Swapping side chains on a minibinder for a Brachyspira protein

The target is a lipocalin-like domain-containing protein from Brachyspira.

Target sequence: MKKKLMSILFLTAILFVSCSNENKTGPSSNNNNDLKYSGSWTFTNTPNYKGGVLTINKDGSCIINNKKAESFTKNSENNYVIVFKENLVQDYVTAVITLTLDITFDTENSGTVKINEKAVSEDGTELHNADVNEIITKNI

Starting binder: SEELEEARREALAAVLRAAIEYERERRRGPRRARRAKYSAEQLDEMFRLAFGAYPSGLDPEPVLRLL

Folding the sequences together gives this model.
């Protein structure tokens, strides 16, 4: 019992620091020299995504169609995971829309993307969960 | 543009509403899902179109026509 109280305090402190950083709307404070694959990328493979543009900035911020990513993670030199999340409140519907991009860069100018599309209603019902395989190519 | 973004949100909300209704009917019994306006396959296609419009900025009109 007492050991779990100490563990909870440690975890709580870590989580609070993370939450504080997420409230910032400005540029990331990360060192941007580590992002080899920063730049502008176009989806090229599927009819529904083709022509869409992903921007990866050197500070780790990411943008699709003027929408800012909720998170960016560099898992390895050649693997980035980017999450776009939207709390949709429209026409008496409330849901969480999540688009997750798991990118493996194959060259400096190309990558494969595992895309997950997820929609969850306010009461926690999963309304959509689908995977899409895409390809991105770097814009000049 | 603001107009395309609003159209995207409207299309997505309409697909979400239809999916919520499908789930309500399905939960009432296996034969009740047939009473929903759209099949699970139709809803899946509508979602895929709505999600694809997110990064591409494509016109959501095809999704709206399915509704």
């Amino acid at each position: 019992m007492k050991k779990k109280l100490m563990s909870i305090l440690f975890l709580t402190a870590i989580l609070f620091v993370s939450c504080s950083n997420e409230n910032k709307t400005g540029p990331s404070s990360n060192n941007n020299n580590d992002l080899k694959y920063s730049g502008s990328w176009t989806f090229t493979n599927t009819p529904n995504y083709k022509g869409g543009v992903l921007t990866i900035n050197k500070d780790g911020s990411c943008i699709i169609n003027n929408k800012k990513a909720e998170s960016f993670t560099k898992n390895s030199e050649n693997n980035y995971v980017i999450v776009f999340k939207e709390n949709l409140v429209q026409d008496y519907v409330t849901a969480v829309i999540t688009l997750t991009l798991d990118i493996t860069f194959d060259t400096e100018n190309s990558g494969t993307v595992k895309i997950n599309e997820k929609a969850v209603s306010e009461d926690g019902t999963e309304l959509h969960n689908a995977d899409v395989n895409e390809i991105i190519t770097k814009n000049i | 543009s603001e107009e395309l973004e609003e159209a995207r949100r409207e299309a997505l909300a309409a697909v979400l509403r239809a999916a919520i209704e499908y789930e309500r009917e399905r939960r009432r019994g296996p034969r009740r899902a047939r009473r929903a306006k759209y099949s699970a396959e139709q809803l899946d296609e509508m979602f895929r179109l709505a999600f694809g419009a997110y990064p591409s900025g494509l016109d959501p009109e095809p999704v709206l026509r399915l509704l």

Every structure and every change in binding here is a computed prediction, with nothing measured.

Problem: Is the mutant with Arg8→Tyr in helix 1 and Tyr54→His in helix 3 worth pursuing for binding?

Solution: No, it is predicted to bind worse than the parent sequence, meaning the best design so far. Arg8 gives up its salt bridge to the target's Glu86. Tyr54 lies against the target's Lys67, Phe84 and Leu99, whereas His54 meets Gly51 instead as the binder shifts. Either swap could be responsible.

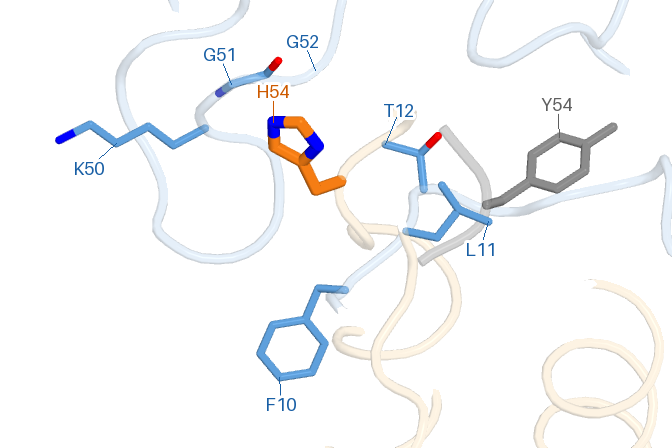
Tyr54→His near the target's Lys50, Gly51 and Gly52, with the old binder overlaid on the new pose; the old side chain is gray, the new one orange and the target's residues blue. In every panel, a dashed line is a polar contact in that particular model; the text goes by what most predictions agree on, which may be fewer bonds.

Problem: Does the mutant with Arg27→Tyr in helix 1 and Phe51→Lys in helix 3 outperform the parent sequence?

Solution: No, it is predicted to underperform badly, and finds no reliable placement on the target. In the parent, Arg27 hydrogen-bonds to the target's Thr125, and Phe51 rests against its Ile97, Glu117, Lys118 and His128. Trading that ring for a charge is plausibly costly, though the swaps are not separated here.

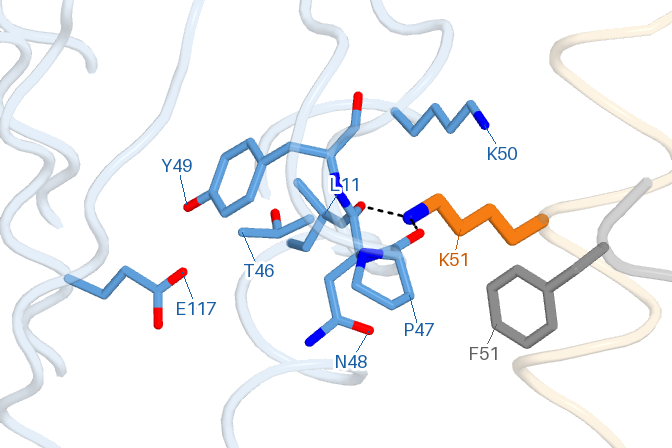
Phe51→Lys with the target's Asn48, Tyr49 and Glu117.

Problem: Is Ala13→Thr in helix 1, together with Tyr54→Arg, an improvement or a regression?

Solution: A large predicted regression, with the binding mode left uncertain. The parent's Ala13 sits against the target's Gln90. Arginine at 54 may suit the greasy surface of the target's Phe84 and Leu99 poorly, but threonine could share the blame.

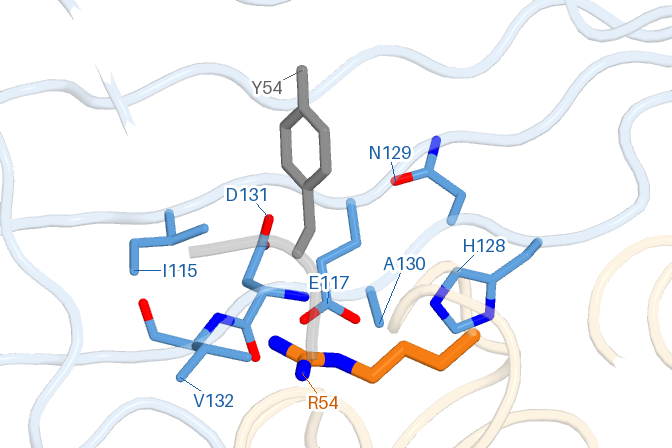
Tyr54→Arg, overlaid on the earlier pose, near the target's Glu117, His128 and Asp131.

Problem: Suppose we are deciding whether to order Ala13→Glu with Phe51→Arg. Does it bind better or worse than the parent sequence?

Solution: Far worse in the prediction, which yields no trustworthy complex. Both swaps put charges where nonpolar side chains meet the target, at its Gln90 and around its Ile97. Shielding a charge from water is expensive, which may explain the drop.

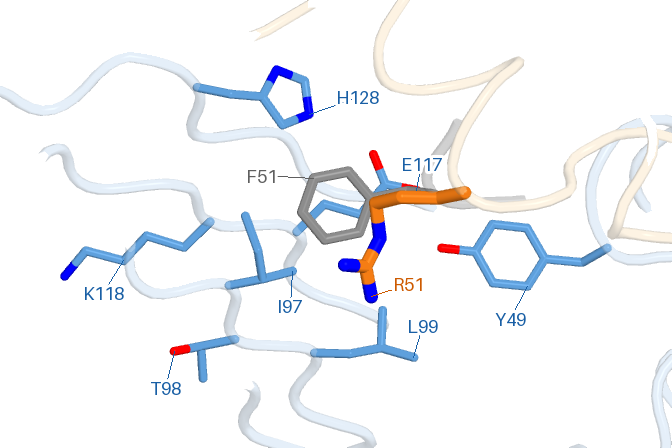
Phe51→Arg, overlaid on the earlier pose, near the target's Ile97, Glu117 and His128.

Problem: Would Phe51→Ala alone bind better or worse than the parent sequence?

Solution: Worse, by prediction. Alanine only grazes the target's Glu117, losing the ring's hold on Ile97, Lys118 and His128. The binder shifts, and its Phe47 leaves the target's Leu127. With no charge introduced, we can infer that the ring itself matters.

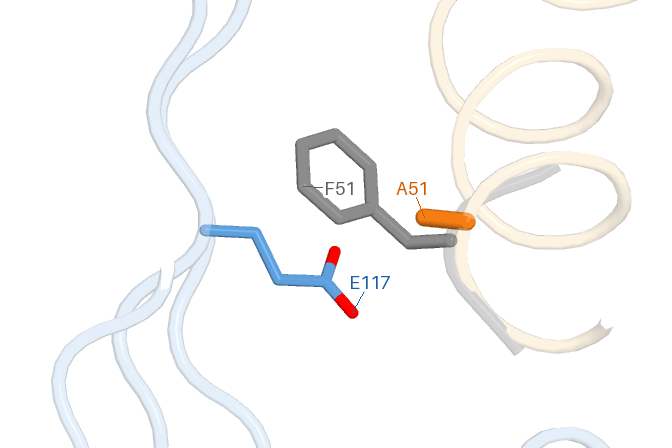
Phe51→Ala beside the target's Glu117, with the old binder overlaid on the new pose.

Problem: Is Leu16→Thr with Arg17→Lys, both in helix 1, affinity-enhancing, affinity-reducing or affinity-neutral?

Solution: Affinity-neutral, as modelled. Thr16 keeps the target's Val93 but no longer reaches Ala95 or Ile97, while Lys17 touches Val93 as arginine does. New contacts from the binder's Arg9 and Ile20 may compensate. The parent stays.

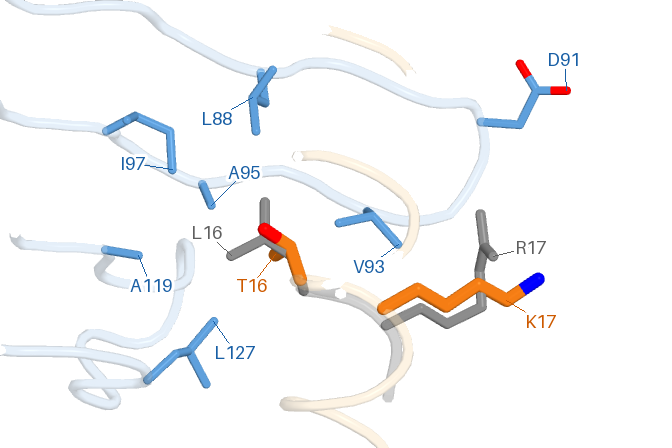
Leu16→Thr and Arg17→Lys with the target's Val93, Ala95 and Ile97.

Problem: Is the helix 1 mutant with Arg9→Glu and Ala13→Leu worth pursuing?

Solution: No, its predicted binding is weaker. Arg9 lies along the target's Leu88, whereas Glu9 brings a negative charge close to the target's Glu86. The binder's Glu5 also loses its salt bridge to the target's Lys67. Leu13 adds contact with Leu88, but repulsion may outweigh any benefit.

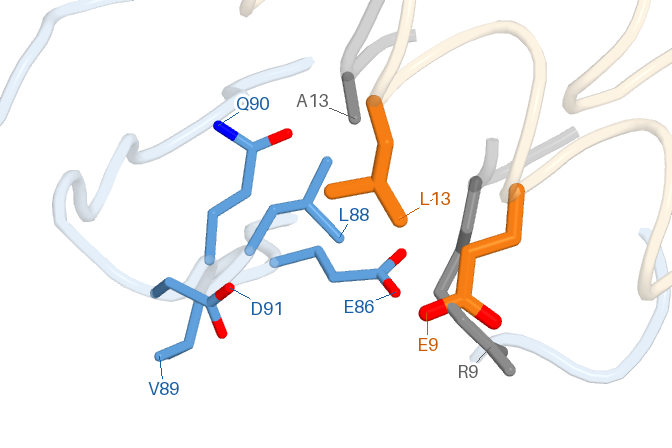
Arg9→Glu and Ala13→Leu near the target's Glu86, Leu88 and Gln90.

Problem: Does Ala53→Phe, in helix 3, outperform the parent sequence?

Solution: No, they are predicted to perform alike, so the parent stays. Alanine just brushes the target's Asn48, and after a shift in pose phenylalanine just brushes its Asn65. A large ring seems to offer little without a surface to cover.

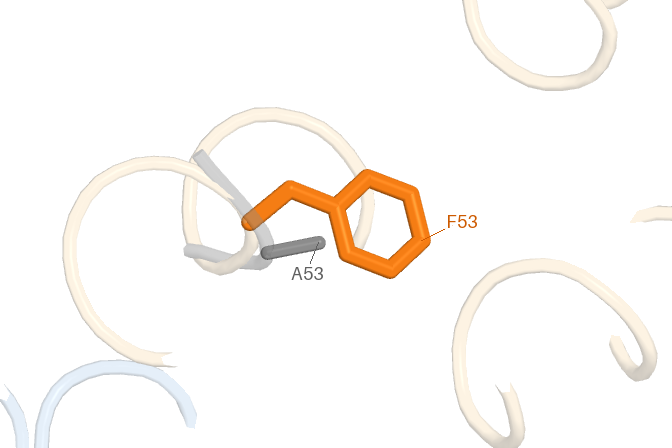
Ala53→Phe, with the old binder overlaid on the new pose and no target residue close enough to draw.

Problem: Is Ala19→Tyr in helix 1, with Arg48→Asn in helix 3, an improvement or a regression?

Solution: A severe computed regression, with no dependable docking. The parent's Ala19 nestles against the target's Leu127, and its Arg48 makes a backbone hydrogen bond to the target's Asn48. Tyrosine may be too bulky for alanine's place, but we cannot tell which swap does the damage.

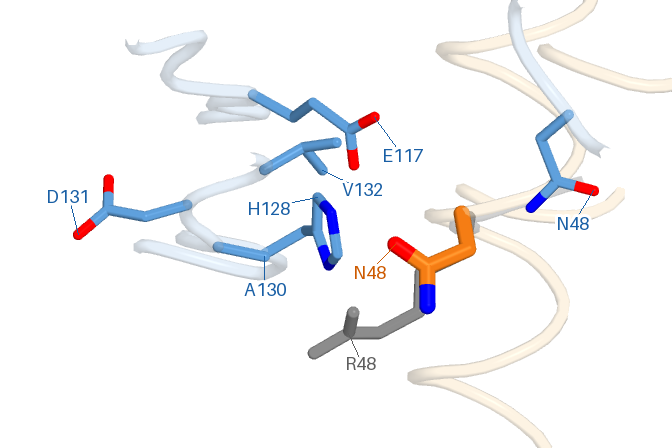
Arg48→Asn, overlaid on the earlier pose, near the target's Asn48, His128 and Asp131.

Problem: If we order Gly52→Glu, in helix 3, should we expect better or worse binding?

Solution: Worse; predicted binding drops. Glycine lies lightly against the target's Asn48 and Tyr49. Glutamate presses on Asn48 but gains no salt bridge, while the binder's Arg8 loses its own to the target's Glu86. A long, charged side chain may fit poorly here.

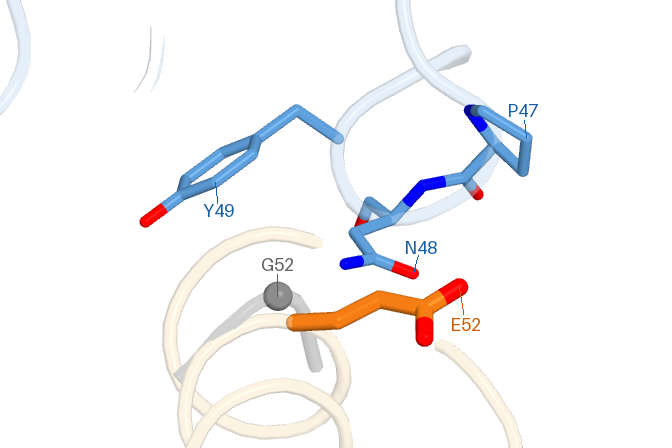
Gly52→Glu beside the target's Pro47, Asn48 and Tyr49.

Problem: Would Gly52→Ala bind better or worse than the parent sequence?

Solution: Better, according to the prediction. The added methyl group turns faint contact with the target's Asn48 and Tyr49 into close packing. It probably fills a small gap without glutamate's length or charge, and alanine also favors a helix more than glycine does. This mutant becomes the parent sequence.

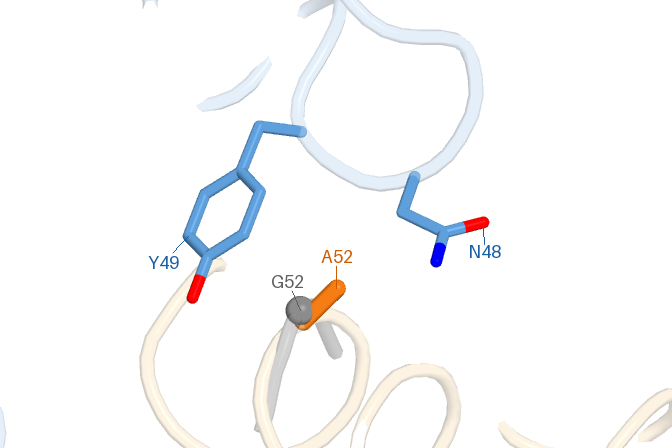
Gly52→Ala beside the target's Asn48 and Tyr49, with the old binder overlaid on the new pose.

Problem: How would you categorise the effect of Ala7→Glu, in helix 1, on affinity?

Solution: It is predicted to be affinity-neutral. Neither side chain makes lasting contact with the target, so the charge presumably has little to act on. The parent keeps Ala7.

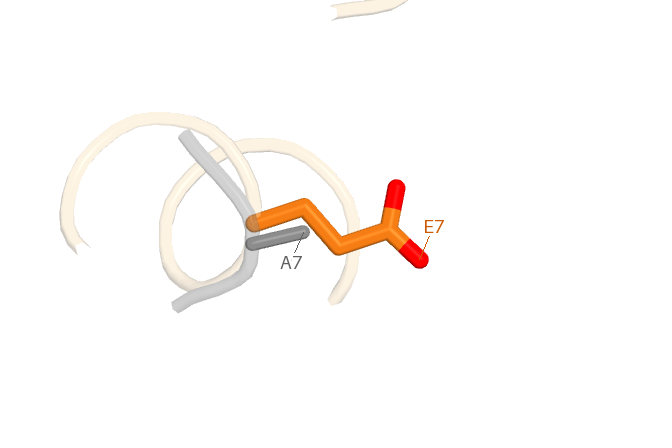
Ala7→Glu, with the old binder overlaid on the new pose and no target residue near enough to draw.

Problem: Is Ile20→Leu, in helix 1, worth pursuing?

Solution: Not for binding, which is predicted to be about unchanged. Both isomers rest on the target's Leu127, so similar nonpolar bulk appears sufficient, even though some packing by the binder's Leu12 and Leu16 is lost. Ile20 stays.

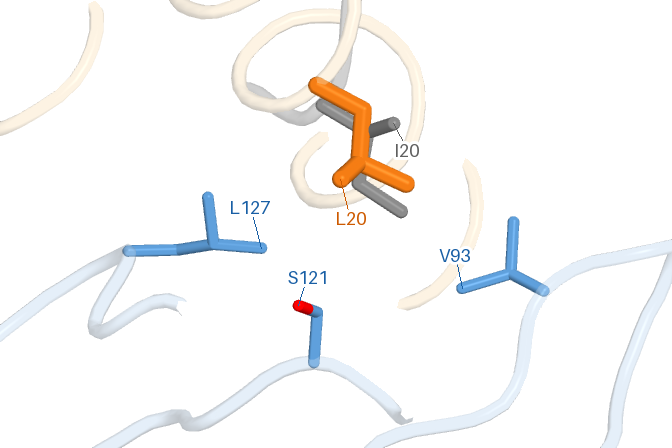
Ile20→Leu with the target's Val93, Ser121 and Leu127.

Problem: Does Glu5→Trp, early in helix 1, outperform the parent sequence?

Solution: No, it underperforms in the prediction. Glutamate here only skims the target's Asn65 and Lys67. Tryptophan leans against Lys67 but cannot complement its positive charge, and the binder's Arg9 loses touch with the target's Gln90. The lost acid may matter more than the added contact.

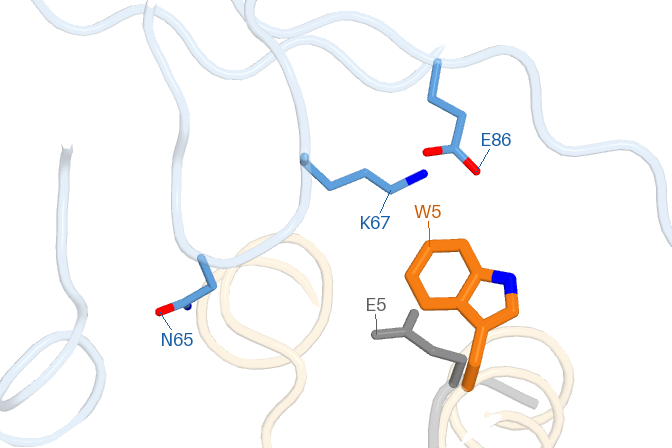
Glu5→Trp near the target's Asn65, Lys67 and Glu86.

Problem: Is Leu12→Met, in helix 1, an improvement or a regression?

Solution: A predicted improvement. Leucine touches the target's Leu88 and Ile97; methionine keeps Ile97, while the binder's Tyr54 takes up Leu88. The flexible, unbranched chain may let its neighbors settle, though the contacts alone do not clearly explain the gain. Met12 joins Ala52 in the parent sequence.

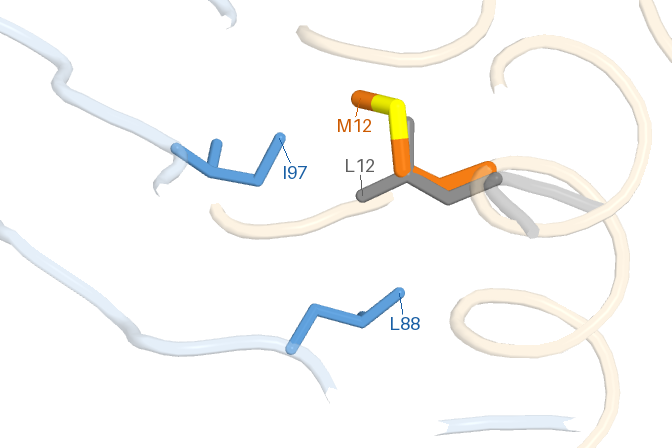
Leu12→Met with the target's Leu88 and Ile97.

Problem: We are considering an order for Glu5→Arg. Does it bind better or worse than the parent sequence?

Solution: Worse; computed binding falls. In this parent, Glu5 hydrogen-bonds to the target's Asn65 and forms a salt bridge with its Lys67. Arginine holds no stable contact. Taken with tryptophan, this suggests that an acid is the useful partner for that lysine.

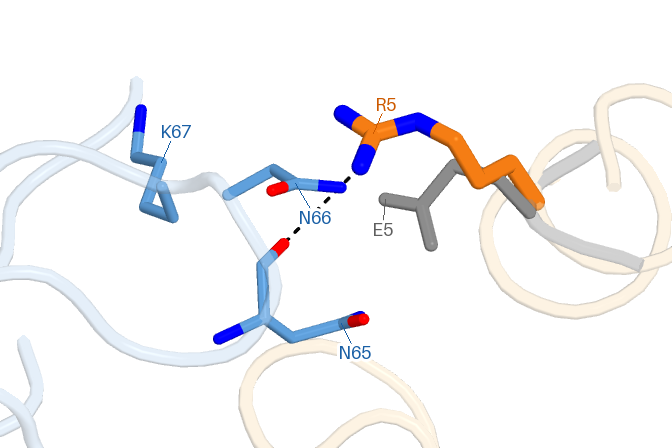
Glu5→Arg near the target's Asn65, Asn66 and Lys67.

Problem: Would Pro55→Phe with Ser56→Met, both in helix 3, bind better or worse than the parent sequence?

Solution: Better, as modelled. Pro55 touches the target's Lys67 and Leu99, whereas Phe55 spreads over its Phe84, Glu86, Ile97 and Leu99. Ser56 meets the target's Tyr49, and Met56 extends to Phe43, Gly52 and Ile64 as well. A backbone hydrogen bond to the target's Asn65 passes from binder position 55 to Tyr54. Fuller burial of a largely hydrophobic surface is the likely reason, although neither swap can be credited alone. Both enter the parent sequence.

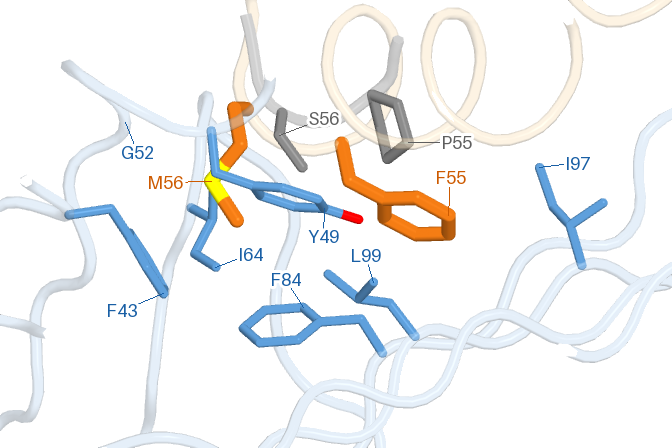
Pro55→Phe and Ser56→Met with the target's Phe43, Tyr49, Ile64, Phe84, Ile97 and Leu99.

Problem: Does Glu10→Asp, in helix 1, enhance affinity, reduce it or leave it alone?

Solution: The prediction is affinity-neutral. Glutamate scarcely meets the target's Gln90, while aspartate hydrogen-bonds to it. Such a bond may do little more than replace one to water. The parent keeps Glu10.

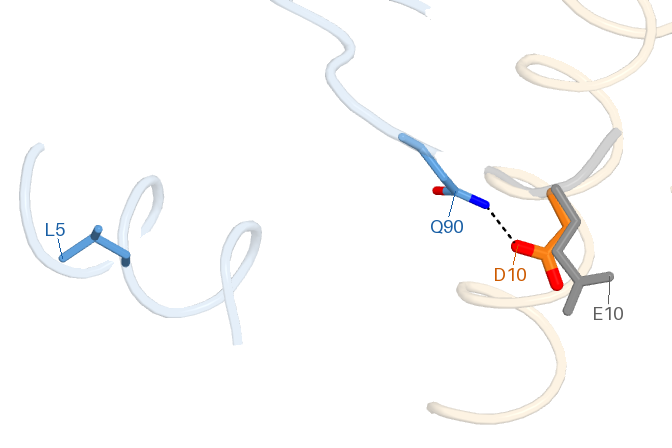
Glu10→Asp near the target's Gln90.

Problem: Is Phe51→Lys, made alone in the current parent sequence, worth pursuing?

Solution: No, it is expected to bind worse. Lysine forms a salt bridge with the target's Glu117, hydrogen-bonds to the backbone of its Asn48 and touches its Tyr49 and Leu99. However, it abandons the ring's contacts with the target's Ile97, Lys118, Ala119 and His128. As with alanine, lost aromatic packing is the likely cost, and polar bonds apparently do not repay it.

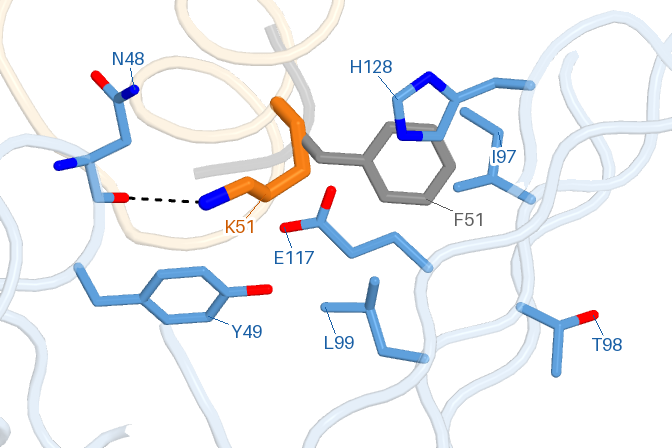
Phe51→Lys among the target's Asn48, Tyr49, Ile97, Glu117 and His128.

The best design overall carries Leu12→Met, Gly52→Ala, Pro55→Phe and Ser56→Met, and is predicted to bind far better than the start, with a confidently modelled interface.

Final binder: SEELEEARREAMAAVLRAAIEYERERRRGPRRARRAKYSAEQLDEMFRLAFAAYFMGLDPEPVLRLL

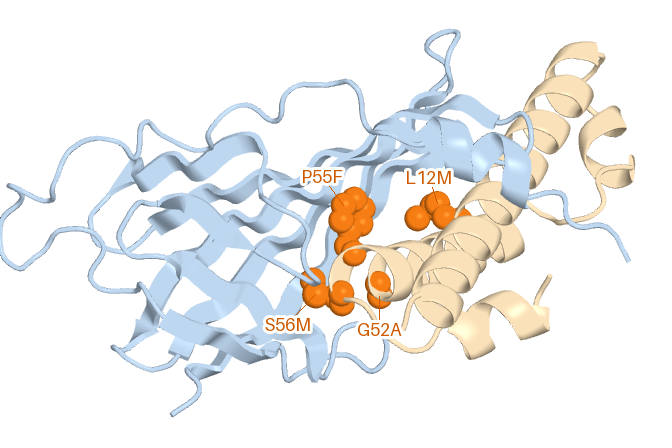
The whole final complex, with the target pale blue, the binder pale orange and side chains that differ from the start as orange spheres.

What does this target want from a binder? The predictions favor broad nonpolar coverage of its strands. In helix 3, keep Phe51 against the target's Ile97 and His128, with a small alanine at 52 beside its Asn48 and Tyr49. Follow with Tyr54 and the large hydrophobic pair Phe55 and Met56, which reach the target's Phe43, Ile64, Phe84 and Leu99.

In helix 1, they favor methionine at 12, over the target's Leu88 and Ile97, and an acid at 5, near its Lys67. The binder's Ala19, Ile20 and Phe47 gather around the target's Leu127, with leucine also acceptable at 20. Positions 7, 10 and 53 tolerate the swaps tried, as do 16 and 17 together.

The predictions argue against shrinking or charging position 51 and against glutamate at 52. Less certainly, because those swaps come in pairs, they discourage replacing Tyr54, enlarging Ala13 or Ala19, or placing an acid at 9 near the target's Glu86.